# Designing a minibinder for a lipocalin-like protein

The starting design is a 76-residue helical minibinder that lays a loop, residues 32 to 35, against strands of a lipocalin-like domain-containing protein from Flavobacteriaceae. The loop's backbone hydrogen-bonds to the target's Ala89 and Ser105, while three binder helices add contacts around it. All structures and binding effects described here are computed, not measured.

Target sequence: MKKLLLLLTISLTMSCNDSKYAEAIVGEWECVSWIDTASSKEKCNNNAYFSFKKDMTYTSKVGAQETNGIYKIVDGVLYSTPKDKLEIAVEINTLNADTLSFTMSRSGNEEILTLIKKK

Starting binder: SEEEIRRRLEQLSPEELARLFEEFLREAGEYIWFTPKEDKIITEAKEVLAREGAEKLSEEQREIMRKYLVPYLALQ

Each mutant is compared with the parent sequence, the best design up to that point. Swaps are always in the binder, and residues numbered above 76 always belong to the target.

## Tryptophan 33 to phenylalanine, proline 36 to alanine, lysine 67 to leucine

Trp33 nestles against Ile88, Met104, Ser105, Arg106 and Glu111, Pro36 rests on Thr103, and Lys67 hydrogen-bonds to Tyr79. What happens when all three change?

Prediction: The mutant comes out far behind. No reliable binding arrangement emerges, so no single swap can be blamed.

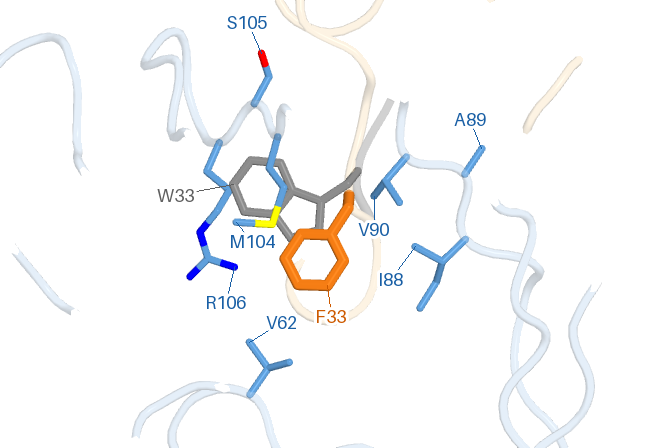
Tryptophan 33 to phenylalanine near Ile88, Met104 and Arg106, with the old side chain gray, the new one orange and target residues blue. Here and below, any dashes link polar atoms that lie close in one sampled model; the text goes by what most predictions agree on, which may be fewer bonds.

## Glycine 29 to tryptophan, glutamate 30 to glutamine, threonine 43 to leucine

Gly29 grazes Arg106, Glu30 bonds to it through the backbone, and Thr43 skims Ser107 and Gly108. Do these swaps matter?

Prediction: The mutant finishes about level and is not kept. Leu43 settles against Ser107, while the other two positions keep their contacts.

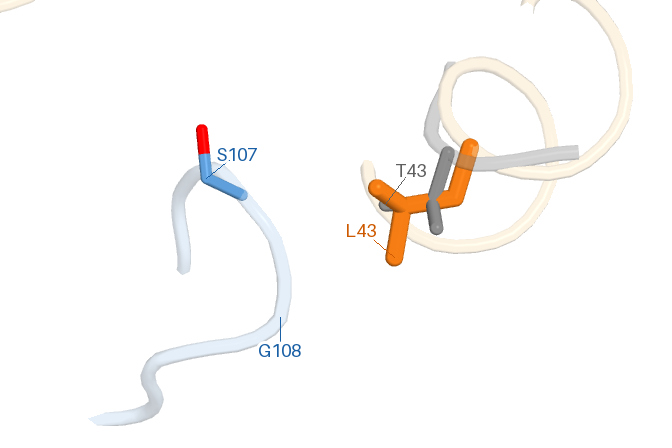
Threonine 43 to leucine beside Ser107 and Gly108.

## Aspartate 39 to glutamate

Asp39 hydrogen-bonds to Ser105 and the backbone of Arg106, Ser107 and Gly108. How does a longer acid fare?

Prediction: It falls far behind, without a dependable docking position. Charge is unchanged, so side-chain length probably matters at this target turn.

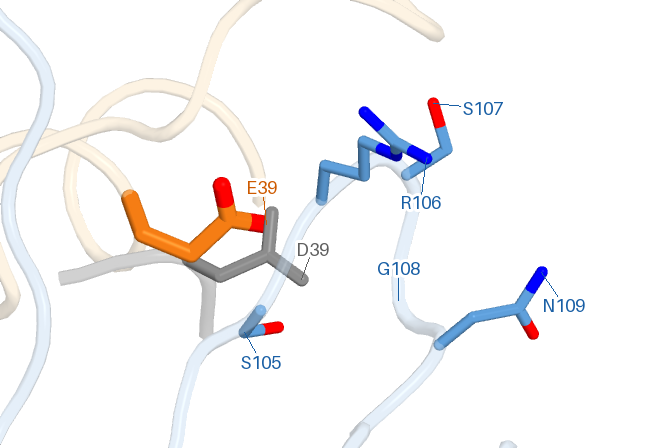
Aspartate 39 to glutamate beside Ser105 through Asn109.

## Tyrosine 31 to lysine

Tyr31 only brushes Ile88 and Arg106. What does a lysine do here?

Prediction: The mutant comes out ahead, and Lys31 joins the parent sequence. It merely grazes Arg106, but the binder's Ile32 gains contact with Leu86, so the benefit may be indirect.

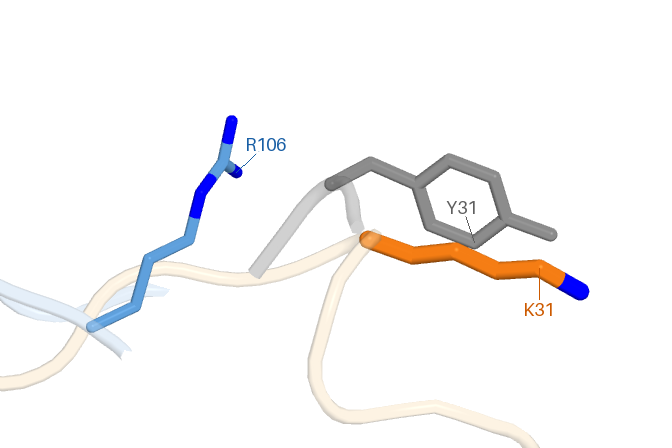
Tyrosine 31 to lysine near Arg106.

## Glycine 29 to aspartate, lysine 31 to methionine, lysine 67 to arginine

Gly29 and Lys31 skim Arg106, and Lys67 bonds to Tyr79. How does this combination compare?

Prediction: It lands behind. Arg67 keeps the bond and leans on Tyr79, and the binder's Phe24 meets Leu86. However, Ile32 loses Leu86 and Trp33 loses Ile88, so looser packing of the binder's loop may outweigh the gains.

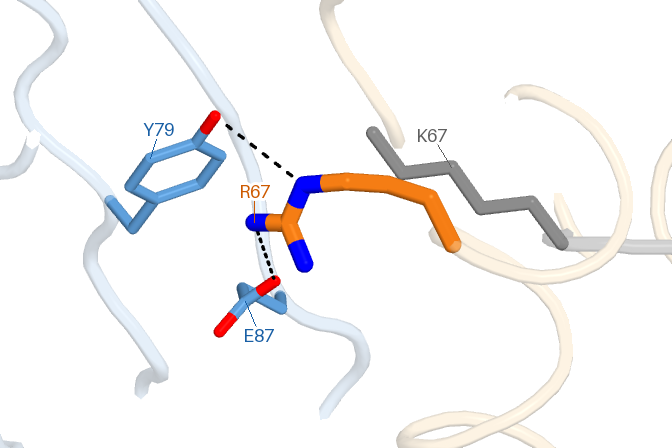
Lysine 67 to arginine near Tyr79 and Glu87.

## Isoleucine 32 to leucine

Ile32 lies against Leu86 and Ile88, and its backbone bonds to Arg106. Does moving the side-chain branch matter?

Prediction: The two run about even, so Ile32 stays. Leu32 keeps Leu86 and Arg106 but loses Ile88, and the binder's Lys67 releases Tyr79. Neither lost contact appears essential.

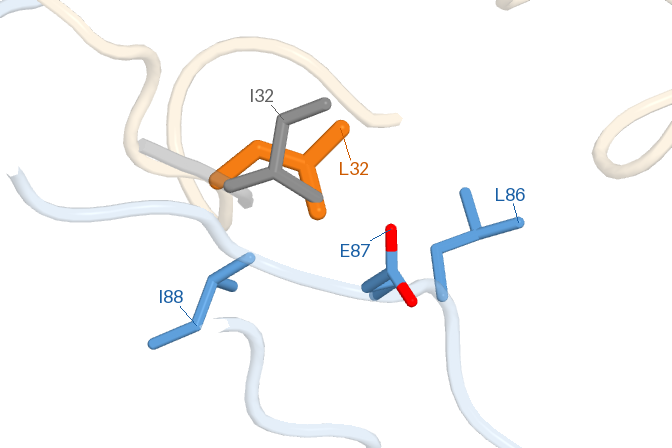
Isoleucine 32 to leucine beside Leu86, Glu87 and Ile88.

## Tryptophan 33 to phenylalanine, threonine 35 to proline, aspartate 39 to glutamine

Trp33 contacts Ile88 and Met104, Thr35 touches Val77 and Ala89, and Asp39 holds the turn from Ser105 to Gly108. What follows from replacing them together?

Prediction: The mutant trails far behind and cannot be placed with confidence. Glutamine may be too long for the turn, though its effect is not isolated.

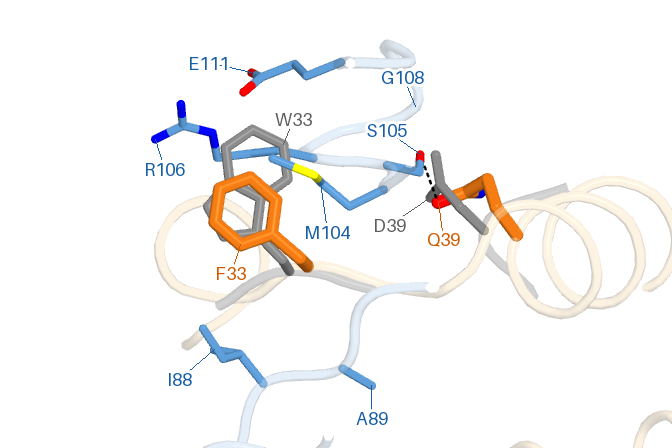
Tryptophan 33 to phenylalanine and aspartate 39 to glutamine near Met104, Ser105 and Arg106.

## Tryptophan 33 to tyrosine, threonine 35 to proline, threonine 43 to valine

Trp33 spans Ile88, Met104, Arg106 and Glu111, Thr35 rests on Val77 and Ala89, and Thr43 grazes Ser107. Where does this trio land?

Prediction: It comes out ahead, and all three swaps carry forward. Tyr33 preserves the packing and adds hydrogen bonds to the target's Lys43, Arg106 and Glu111. Pro35 keeps threonine's partners, and Val43 rests on Ser107. The hydroxyl may suit these charged neighbours and proline may stiffen the loop, but the credit cannot be divided.

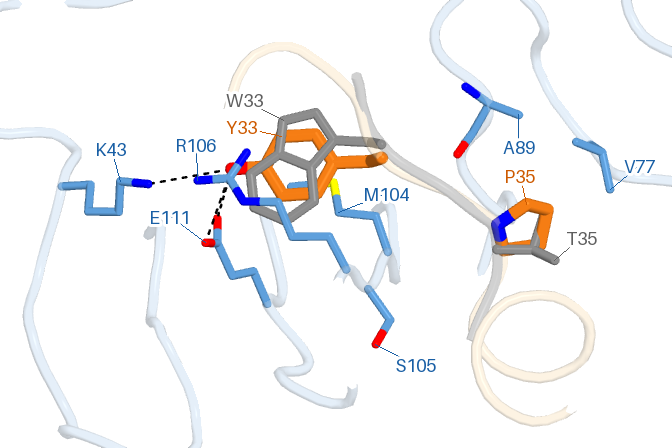
Tryptophan 33 to tyrosine and threonine 35 to proline near the target's Lys43, Val77, Ala89, Arg106 and Glu111.

## Glutamate 30, aspartate 39 and lysine 67 to glutamine

These residues bond to Arg106, the Ser105 turn and Tyr79, respectively. What do three neutral amides do?

Prediction: They put the mutant far behind, with no trustworthy placement. Gln30 is tolerated in an earlier mutant, and the Tyr79 bond seems dispensable, so suspicion falls on Gln39.

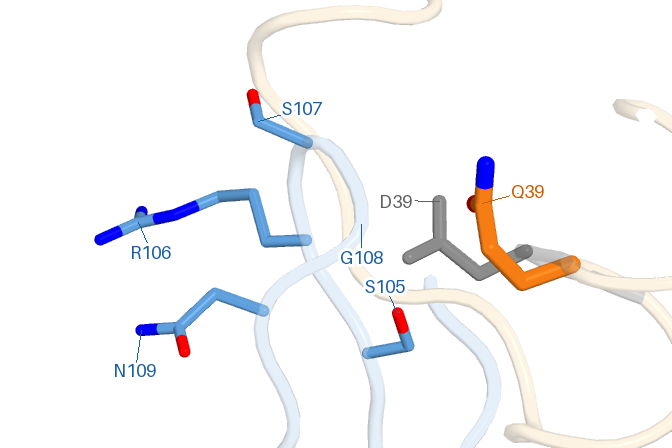
Aspartate 39 to glutamine beside Ser105 through Asn109.

## Tyrosine 33 to isoleucine, proline 35 to lysine, aspartate 39 to glutamine

Tyr33 bonds to the target's Lys43, Arg106 and Glu111, Pro35 touches Val77 and Ala89, and Asp39 holds the turn. How does this mutant fare?

Prediction: It ends far behind, and its position on the target is uncertain. Losing both the ring and the short acid is a plausible cause.

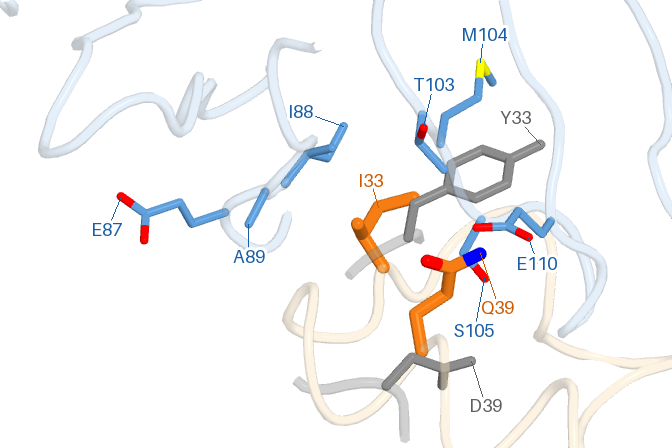
Tyrosine 33 to isoleucine and aspartate 39 to glutamine near Ile88, Met104 and Ser105.

## Aspartate 39 to asparagine

Asp39 bonds to Ser105 and the backbone of the next three target residues. What changes with a similarly sized amide?

Prediction: The mutant comes out behind. Asn39 still lies against Ser105 and Arg106, but of those bonds only the one to Ser107 survives. A carboxylate probably accepts the turn's hydrogen bonds better.

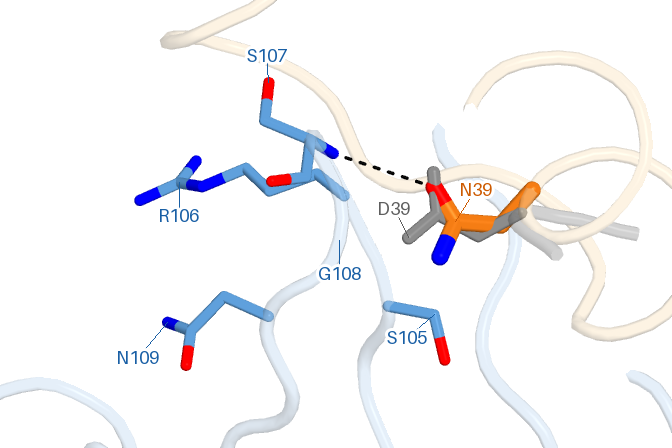
Aspartate 39 to asparagine beside Ser105 through Asn109.

## Glutamate 30 to leucine

Glu30 bonds to Arg106 through its backbone. Does its side chain matter?

Prediction: Leucine leaves the mutant far behind. It only skims Arg106 and Ser107, and the bond shifts to the binder's Lys31. In the binder's loop, Tyr33 loses Ile88 and Phe34 loses a backbone bond to Ala89. Given glutamine's earlier tolerance, polarity may matter more than charge.

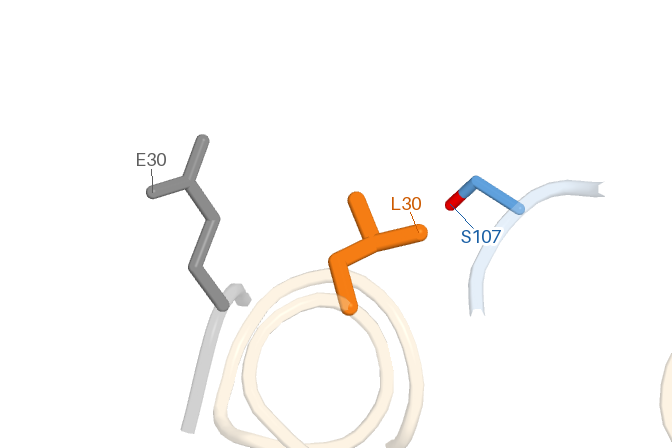
Glutamate 30 to leucine near Ser107, with the old binder superimposed on the new pose.

## Tyrosine 33 to leucine

Tyr33 combines packing against Ile88 and Met104 with bonds to charged target residues. How does a purely hydrophobic replacement compare?

Prediction: It drops far behind. Leu33 touches Ile88, Val90 and Met104 but loses Ser105, Arg106 and Glu111, apparently serving only the site's nonpolar side.

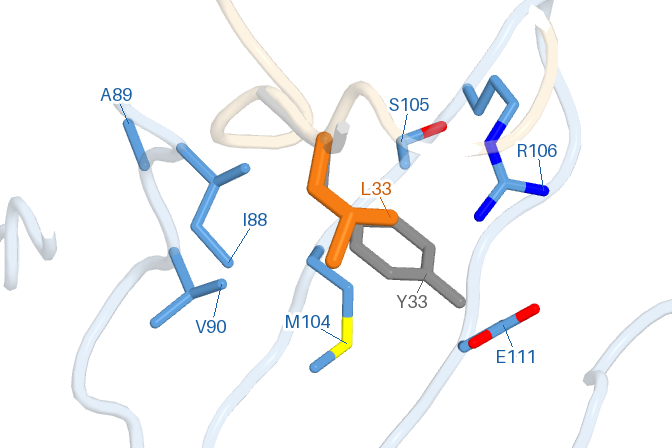
Tyrosine 33 to leucine among Ile88, Val90, Met104, Arg106 and Glu111.

## Glutamate 30 to glutamine, tyrosine 33 to isoleucine, aspartate 39 to glutamine

Glu30, Tyr33 and Asp39 all hydrogen-bond to Arg106. What comes of swapping them at once?

Prediction: Far behind is where this mutant finishes, with no convincing complex. The earlier single swaps point to positions 33 and 39 as likely causes.

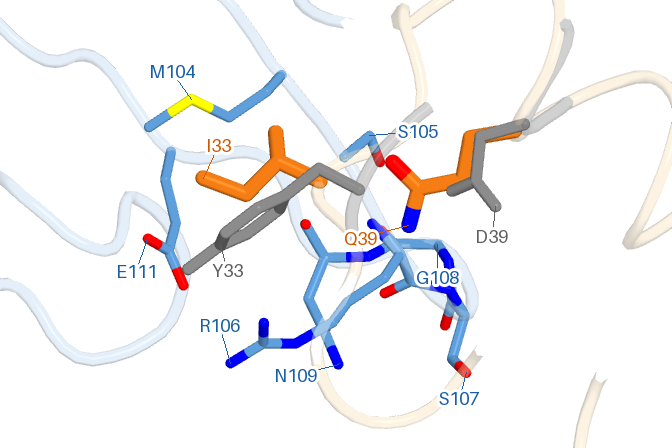
Tyrosine 33 to isoleucine and aspartate 39 to glutamine near Ser105, Arg106 and Glu111, with the mutant superimposed on the parent's pose.

## Tyrosine 33 to glutamate

Tyr33 bonds to both Arg106 and Glu111. What does an acid do between them?

Prediction: The mutant comes out far behind. Glu33 still touches Ile88 and Met104 but brings its negative charge close to Glu111. Repulsion probably compounds the loss of the ring.

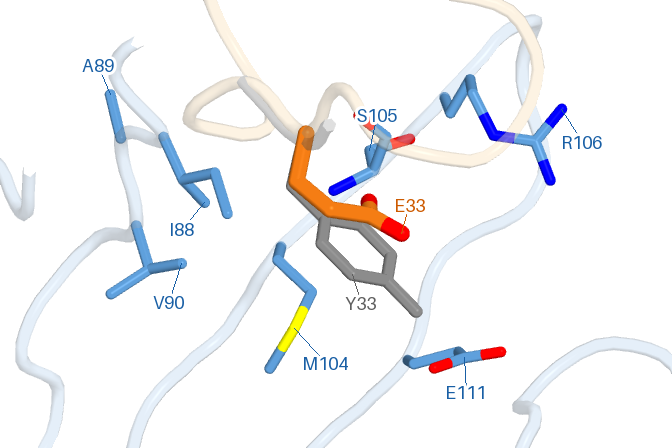
Tyrosine 33 to glutamate among Ile88, Met104, Arg106 and Glu111.

## Proline 36 to lysine

Pro36, at the start of the binder's third helix, rests on Thr103 and Met104. How does a long, positive side chain fare?

Prediction: It moves ahead and is kept. Lys36 forms a salt bridge with Glu110, lies against Glu91 and bonds to it through the backbone. The likely gains are a complementary charge and a backbone NH, which proline lacks.

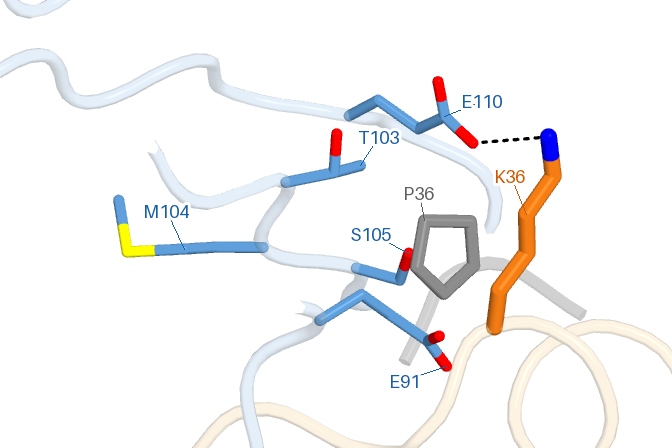
Proline 36 to lysine near Glu91, Thr103 and Glu110.

## What this target wants from a binder

The best design comes out far ahead of the start in the prediction, carrying Lys31, Tyr33, Pro35, Lys36 and Val43.

Final binder: SEEEIRRRLEQLSPEELARLFEEFLREAGEKIYFPKKEDKIIVEAKEVLAREGAEKLSEEQREIMRKYLVPYLALQ

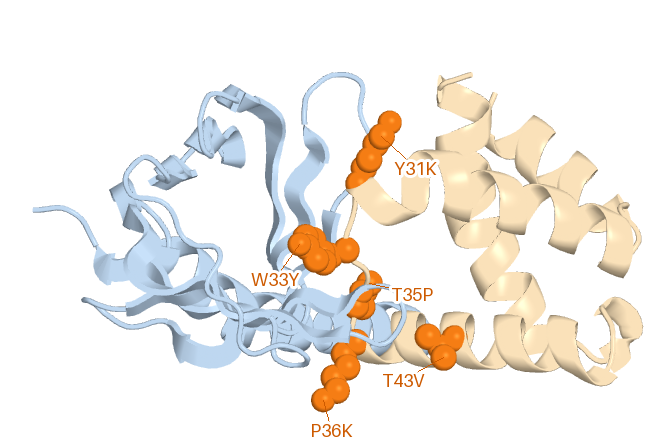
The final complex, with the target pale blue, the binder pale orange and changed side chains as orange spheres.

The predictions favor a binder loop whose backbone pairs with Ala89 and Ser105, anchored by binder positions 33 and 39. Position 33 suits an aromatic ring with a polar group, as in tyrosine or tryptophan, bridging hydrophobic and charged neighbours. Position 39 suits aspartate, whose short carboxylate fits the turn from Ser105 to Gly108.

Elsewhere on the binder, they favor a polar residue at 30 and lysines at 31 and 36. Pro35 and Val43 fit, though neither is tested alone, and Pro71, Tyr72 and Leu75 cover the target's Leu86. They disfavor leucine at 30, aliphatic or acidic residues at 33, and lengthening or neutralizing the acid at 39.